# Designing a nanobody against an Aha1-like domain

How can a binder grip a surface that mixes oily side chains with polar and charged ones? This site on the Activator of Hsp90 ATPase homologue 1/2-like C-terminal domain-containing protein, from Hyphomicrobiales, poses that problem across helices, a strand and loops. Nonpolar groups favor burial, while buried polar groups need partners to replace water.

Target sequence: MDTAAESYARGKTAEPYGTMLAPETVRIERLLPGPIERVWSYLTDSDKRAKWFAGGPMELRQGGAVSLTFRNSDLSDGETHPDSVCSADGVDHVMTGVITKCEPPRLLSFNWSADGTGTDTTFELSQEGPDTRLVVTHRRIPNRMQLVNMSAGWHVHIGILIDLLSETTPRRFWPEQIRLMKVYQARFAE

Starting nanobody: QVQLQESGGGTVQPGGSLKLSCSAAPEFFNSGSAIGWFRQAPGQEREFVAGIFLKSGKTYYADSVKGRFTISRDNAMNAVYLQMNSVKAEDTAVYYCAATFPGFLGTDPEVYLYWGQGTQVTVSS

A model of the two together, with the target as the first chain:
């Protein structure tokens, strides 16, 4: 019996925590419902990506430009969201960066600065039966404070992606972000 | 390890002025964190007062203090200040500085991972 597949199919919240591979690197892995091409479209299509992470254009080739707009208060029905003044105003937190690798449908990597000197995110996909395994690796994180924040952020964003792919109500971003920052702070205490 | 330290609290007359300081570790300035000031009166929950993004300098204020309080930063001194003018009895509270992770600023105390120990401000006639 494949207990992990059953957990993903039911949209369970018992999700393994991200792992610190090095002081500046976190990895988080998930089995996502559905085929690899569907999951790939949620990484690459601006409208689909906006539902769980950030909308905006990506030139899907090495050296291509990336512009992502983060509106985390909009990722779920926001009637009872945290009182986050900046996010609630629709103030766009726009990141501009550059694609460093793009091998559809398996690999998408980008740098969080346009000149390539920022931190790095790599998405890796592989087909597992009817489902898709996603590995997110975020590298060159400059300090513990950012490592905790980014680990919690990936955990929540991928959780929302799972909710969407499972056709369940997306979890609320800010309550989960706050909870997970405390968890990752404790887990990464050193 | 102390990462945030408030100072400058004290007693002030209504209508008077007082300046609070928050000494912050250099990495908050380098990472683009935000610093917020919160206050807590006895029996009340912590309340957002003002916030500033340390990299951009963009500022935000609670409606109750807008026009009377000014938040500012001094990157050379690794400090954030809260200038309190035209103070009122309702401004009496323990004032805390707190820091977020990079990329956002909010009014919910729960988004702030680092907190100072607080400094008492008392407005009395």
């Amino acid at each position: 019996m494949d207990t992990a597949a059953e957990s993903y199919a039911r949209g369970k919240t018992a999700e393994p925590y991200g792992t610190m591979l090095a002081p500046e690197t976190v990895r988080i892995e998930r089995l996502l419902p559905g085929p690899i091409e569907r999951v790939w479209s949620y990484l690459t299509d601006s409208d689909k990506r906006a539902k769980w992470f950030a909308g905006g254009p990506m030139e899907l080739r090495q050296g291509g430009a990336v512009s992502l707009t983060f509106r985390n208060s909009d990722l779920s029905d926001g009637e009872t969201h945290p009182d986050s003044v900046c996010s609630a105003d629709g103030v766009d937190h726009v990141m501009t960066g550059v694609i460093t690798k793009c091998e559809p449908p398996r690999l998408l990597s980008f740098n969080w600065s346009a000149d390539g000197t920022g931190t790095d995110t790599t998405f890796e996909l592989s087909q597992e039966g009817p489902d898709t395994r996603l590995v997110v690796t975020h590298r060159r994180i400059p300090n513990r404070m950012q490592l905790v924040n980014m680990s919690a952020g990936w955990h929540v964003h991928i959780g929302i992606l799972i909710d969407l792919l499972s056709e369940t109500t997306p979890r609320r971003f800010w309550p989960e972000q706050i909870r997970l920052m405390k968890v990752y702070q404790a887990r990464f205490a050193e | 390890q102390v990462q945030l330290q408030e100072s400058g609290g004290g007693t002030v007359q209504p209508g008077g002025s007082l300046k609070l300081s928050c000494s912050a570790a250099p990495e908050f300035f380098n990472s683009g964190s935000a610093i917020g000031w919160f206050r807590q009166a006895p029996g009340q929950e912590r309340e957002f007062v003002a916030g500033i993004f340390l990299k951009s300098g963009k500022t935000y204020y609670a409606d109750s203090v807008k026009g009377r309080f000014t938040i500012s930063r001094d990157n050379a001194m690794n400090a954030v200040y809260l200038q309190m003018n035209s103070v009122k009895a309702e401004d009496t509270a323990v004032y805390y500085c707190a820091a977020t992770f990079p990329g956002f600023l909010g009014t919910d105390p729960e988004v702030y991972l680092y907190w100072g120990q607080g400094t008492q401000v008392t407005v009395s006639s």

All structures and binding effects here are computed, not measured. Numbering is sequential along each chain, not by an antibody scheme. Each trial modifies the working design, the best nanobody so far.

## Trial 1: Y60G+F101E+D108N

Q: What happens when CDR2 and CDR3 each lose a ring and CDR3's acid moves?

A: The set is predicted to destabilize the complex and is dropped. Y60 lay against target C86, and F101 against target M145, N149 and M181, while D108 grazed target D83. No reliable pose emerges, perhaps because glycine and glutamate cannot replace that packing.

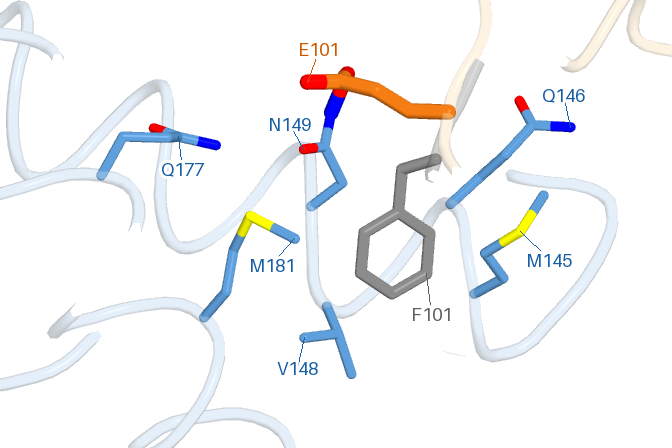
F101E near target M145, N149 and M181, with old side chains gray, new ones orange and target residues blue. In every panel, a dashed line is a polar contact in that particular model; a bond that most other predictions lack is treated as absent in the text.

## Trial 2: F104Q+D108S+E110D

Q: How does CDR3 fare with an amide replacing a ring and two acids shortened or neutralized?

A: It is inferior by the score, so the starting design stays. F104 rested on target W174, and E110 formed a salt bridge with target K182. The variant's placement is uncertain, but losing aromatic packing is a plausible cost.

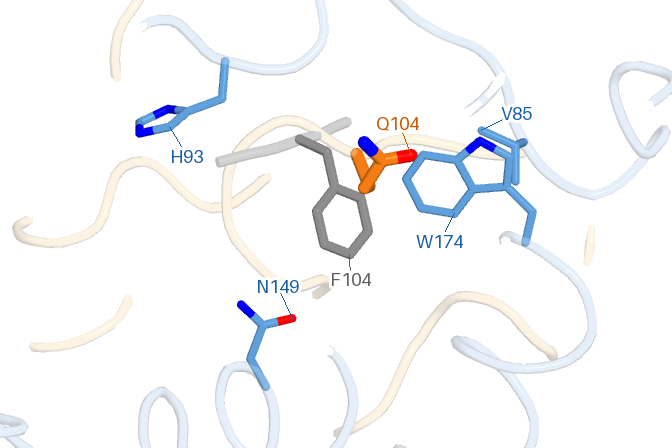
F104Q near target V85 and W174.

## Trial 3: P102L+L105I

Q: What follows from exchanging two nonpolar CDR3 side chains?

A: The pair is predicted to stabilize the complex and enters the working design. P102 only brushed target N149, whereas L102 reaches target W174, Q177, I178 and M181. I105 touches target C86 more lightly than L105 did. Binder F104 gains target P82, while F101 and V111 lose target M181 and I178, respectively. Leucine's reach across the helical surface may outweigh these losses.

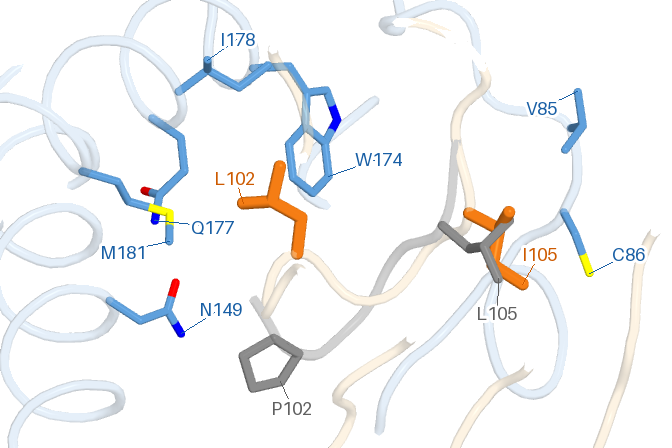
P102L+L105I, overlaid near target C86, W174, I178 and M181.

## Trial 4: F53W+L102F+L113W

Q: What do larger aromatic side chains do in CDR2 and CDR3?

A: They are predicted to destabilize the complex greatly and are discarded. F53 covered target S87 and A88, L102 the patch around target W174, and L113 target M181, K182 and Q185. Crowding is possible, though there is no dependable pose to show it.

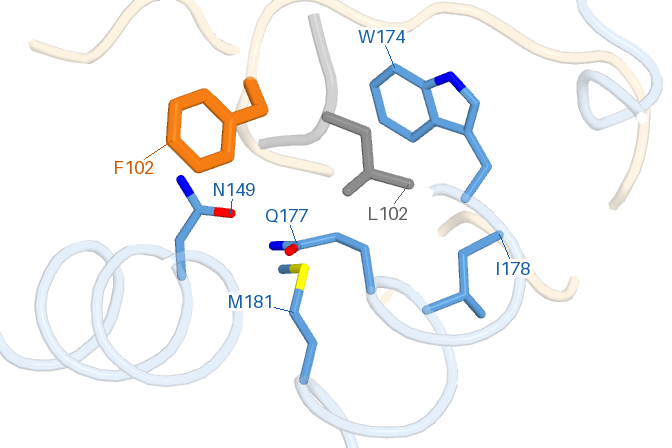
L102F, overlaid near target W174, I178 and M181.

## Trial 5: S56G+L113K+Y114S

Q: What if CDR2 gains a glycine and the end of CDR3 turns more polar?

A: The variant is far inferior by the score and is set aside, its pose unresolved. S56 skimmed target D89, and Y114 leaned on target M145. Serine offers less packing surface, and K113 might repel target K182.

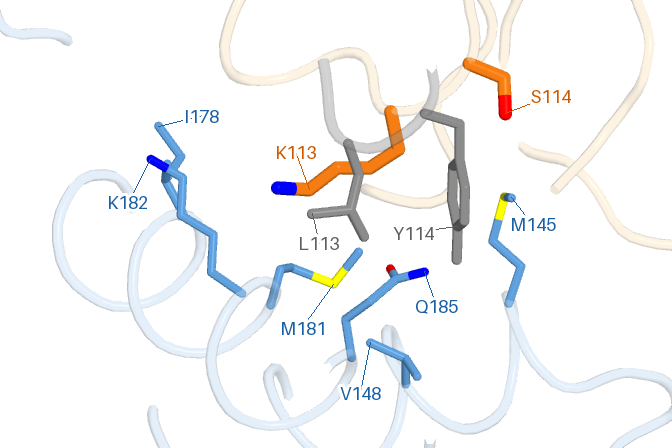
L113K+Y114S near target M145, M181, K182 and Q185.

## Trial 6: F101L+G106N+E110D

Q: How does CDR3 respond to trimming two side chains and adding an amide?

A: This variant is superior by the score and becomes the working design. L101 keeps phenylalanine's contacts with target M145 and N149, and D110 preserves the salt bridge to target K182. N106 packs against target S84, where glycine merely grazed target D83, and framework Q3 reaches target M145. The added contacts may help, but no substitution is isolated.

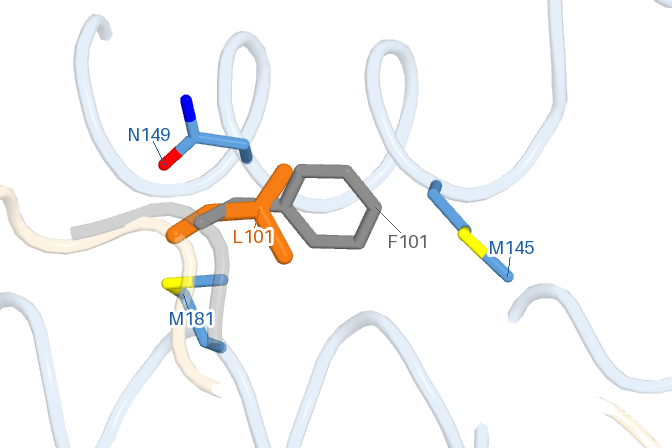
F101L near target M145, N149 and M181.

## Trial 7: D110E+L113R

Q: What comes of restoring glutamate in CDR3 with an arginine nearby?

A: A large destabilization is predicted, and the pair is dropped. Both original residues contacted target K182, and neither replacement can be placed reliably. Glutamate made the salt bridge earlier, so suspicion falls on arginine beside the target's lysine.

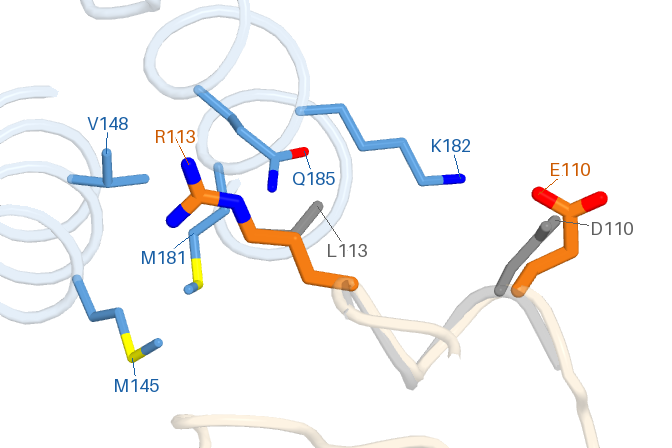
D110E+L113R, overlaid near target M181, K182 and Q185.

## Trial 8: S31D+T100V

Q: What do an acid in CDR1 and a valine in CDR3 contribute?

A: The result is far inferior by the score and is not kept. S31 only brushed target Q146, and T100 had no lasting target contact. These contacts do not explain why no convincing pose remains.

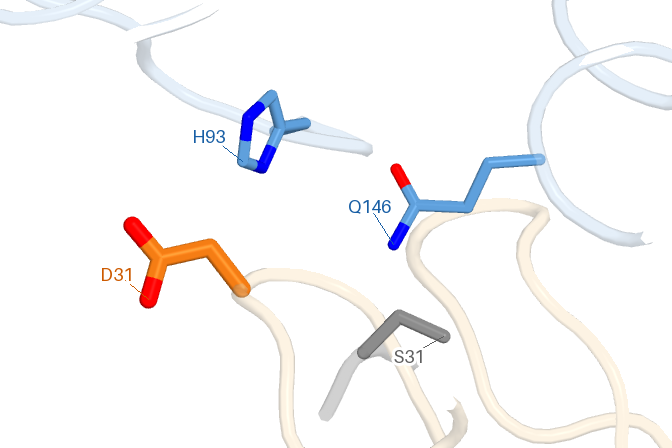
S31D near target H93 and Q146.

## Trial 9: F53L+K58A

Q: What happens when two CDR2 side chains shrink?

A: The pair is predicted to destabilize the complex and is left behind. Position 53 shifts from target S87, A88 and D89 to C86, and position 58 loses its light contact with that strand. Binder L113 gains a backbone hydrogen bond to target Q185, but Y60 and N106 lose target C86 and S84, respectively, which may cost more.

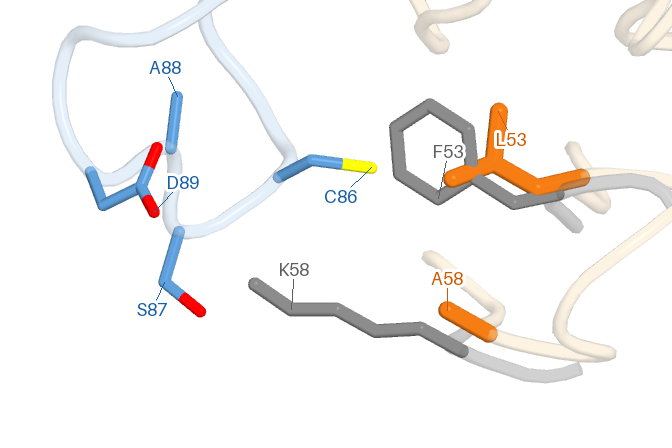
F53L+K58A near target C86, S87, A88 and D89.

## Trial 10: F28Y+K55G+T100V

Q: What follows from one substitution in each CDR?

A: By the score this variant is far inferior, so the working design stands. Only F28 had a steady partner, target M145. An added hydroxyl might suit methionine poorly, and glycine might loosen CDR2, but the pose is too uncertain to tell.

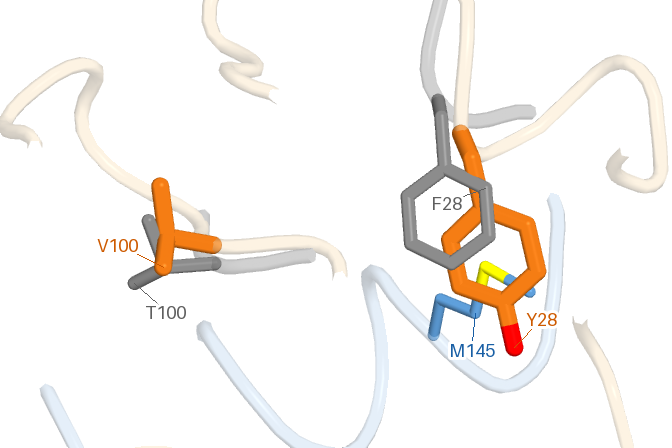
F28Y+T100V, overlaid near target M145.

## Trial 11: F104V+L113M

Q: How do different nonpolar shapes fare in CDR3?

A: They are predicted to destabilize the complex sharply and are discarded, with no credible pose. F104 spanned target H81 and W174, a reach valine probably lacks. Methionine may also fit differently from leucine against target M181, K182 and Q185.

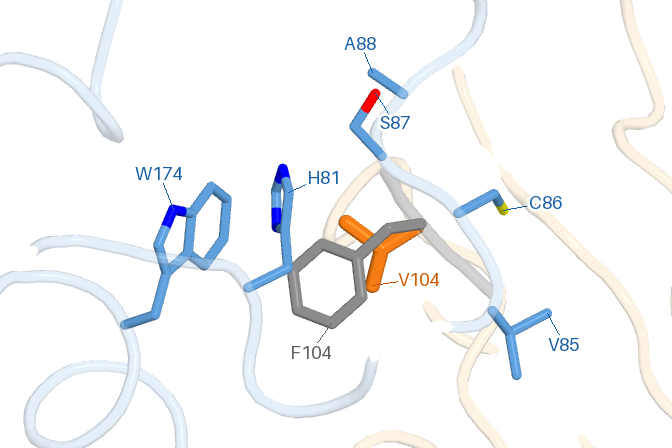
F104V near target H81 and W174.

## Trial 12: S31H+F104N

Q: What if CDR1 gains a ring and CDR3 loses one?

A: The design is far inferior by the score and is dropped. No trustworthy pose emerges. S31 had little contact to lose, making removal of F104's ring from target H81 and W174 the likelier cause.

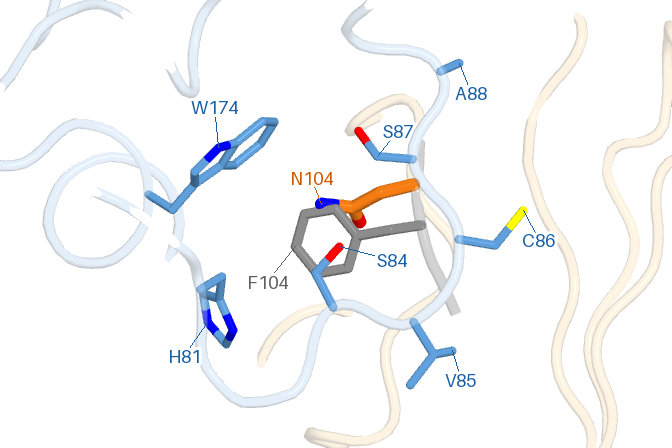
F104N near target H81, C86 and W174.

## Trial 13: S56R+N106D+L113T

Q: What do new charges in CDR2 and CDR3 do alongside a threonine?

A: Together they are predicted to destabilize the complex and are not kept. Unlike serine, R56 forms a salt bridge with target D89 and a hydrogen bond to target A88's backbone. However, D106 only skims target D83, S84 and V85, T113 loses target K182, and binder L102 loses target I178. Lost packing and an acid near target D83 may outweigh the new bonds.

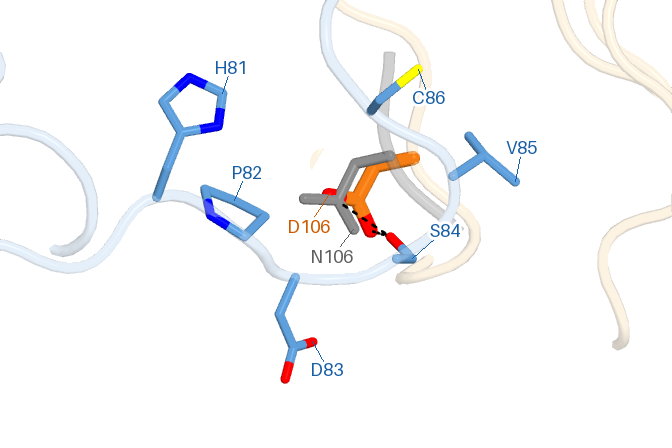
N106D near target D83, S84 and V85.

## Trial 14: F53L+S56G+F104N

Q: How do smaller CDR2 residues combine with an amide in CDR3?

A: A large destabilization is predicted, so nothing carries forward. Neither L53 nor G56 holds the target steadily. N104 lies against target C86 instead of H81 and W174, and binder Y60 loses target C86. Both former phenylalanine footholds disappear, which probably contributes.

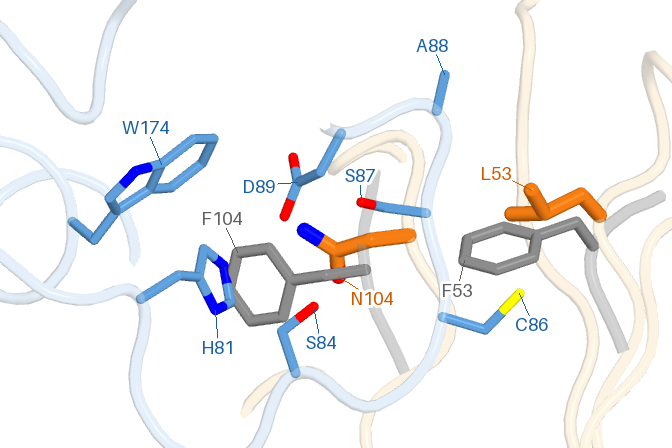
F53L+F104N near target H81, C86, A88 and W174.

## Trial 15: F53Y+F104L

Q: What if CDR2's phenylalanine gains a hydroxyl and CDR3's becomes leucine?

A: The pair is far inferior by the score and is discarded. Neither the strand contacts of position 53 nor those of 104 can be confirmed. Every replacement of F104 has accompanied a loss, suggesting that target H81 and W174 favor a ring.

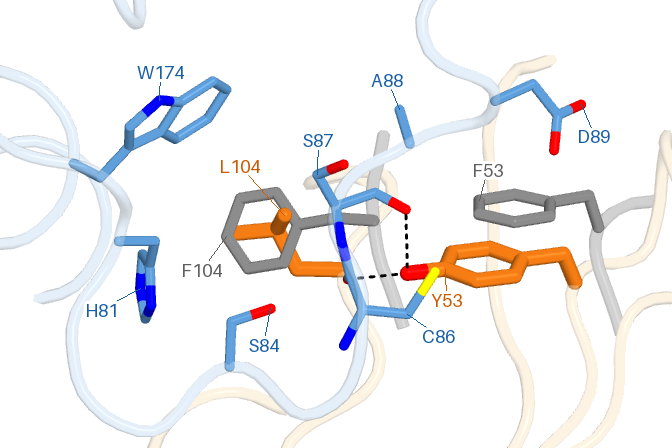
F53Y+F104L near target H81, A88 and W174.

## Trial 16: L101S+G103Y

Q: What happens when bulk moves along CDR3?

A: This is predicted to destabilize the complex greatly and is dropped, its pose undetermined. Serine probably cannot replace L101's packing on target M145 and N149. Tyrosine may crowd the spot where G103 grazed target A88 and D89.

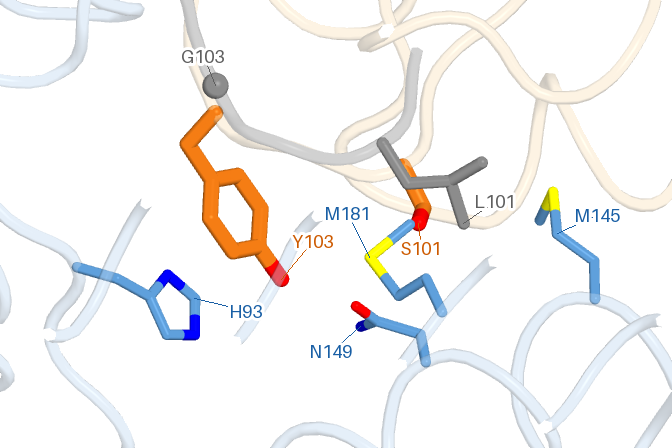
L101S+G103Y near target H93, M145 and N149.

## Trial 17: F53L+T100V

Q: What results from pairing leucine in CDR2 with valine in CDR3?

A: The pair is predicted to stabilize the complex and joins the working design. L53 keeps target A88 and D89 but loses S87, and V100 now brushes target M181. Binder L101, D110 and L113 gain backbone hydrogen bonds with target N149, K182 and Q185, respectively, although D110's salt bridge disappears. Both substitutions appeared in inferior variants, so their value may depend on context, perhaps through CDR3's seating.

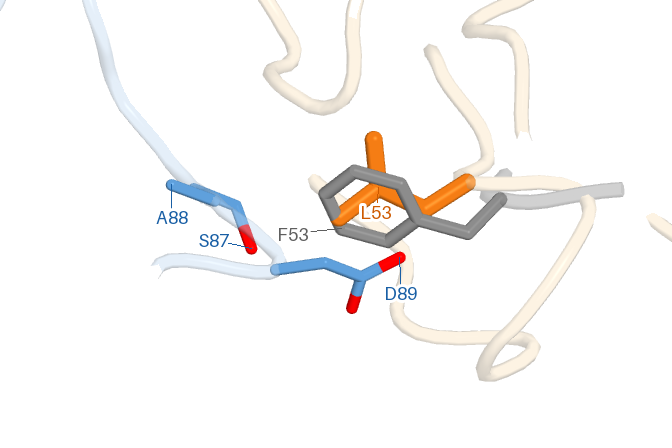
F53L near target S87, A88 and D89.

## What this target wants

The best design carries F53L+T100V+F101L+P102L+L105I+G106N+E110D. It is far superior to the start by the score, with a confidently modelled interface.

Final nanobody: QVQLQESGGGTVQPGGSLKLSCSAAPEFFNSGSAIGWFRQAPGQEREFVAGILLKSGKTYYADSVKGRFTISRDNAMNAVYLQMNSVKAEDTAVYYCAAVLLGFINTDPDVYLYWGQGTQVTVSS

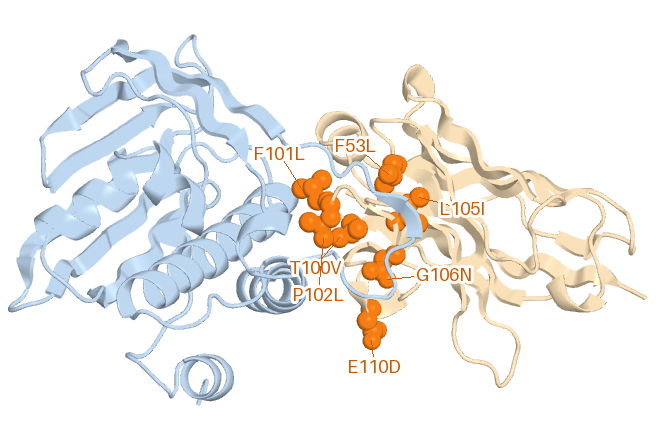
The final complex, with the target pale blue, the binder pale orange and substituted side chains as orange spheres.

The predictions favor nonpolar packing on the target's helices: binder F28, L101 and Y114 on M145, L102 and L113 on M181, and V111 on I178. They also favor keeping binder F104's ring against target H81 and W174, with L53 and I105 along the strand.

Hydrogen bonds complete the modelled interface, linking binder S56 to target D89, I105's backbone to that of target C86, and binder 101, 110 and 113 to the helices. A salt bridge to target K182 appears dispensable.

The predictions discourage replacing F104, making 101 polar, enlarging 102 to a ring, or putting positive charge at 113, where no alternative to leucine appears in an improved design. Because substitutions always came in groups, each single-position preference remains an inference.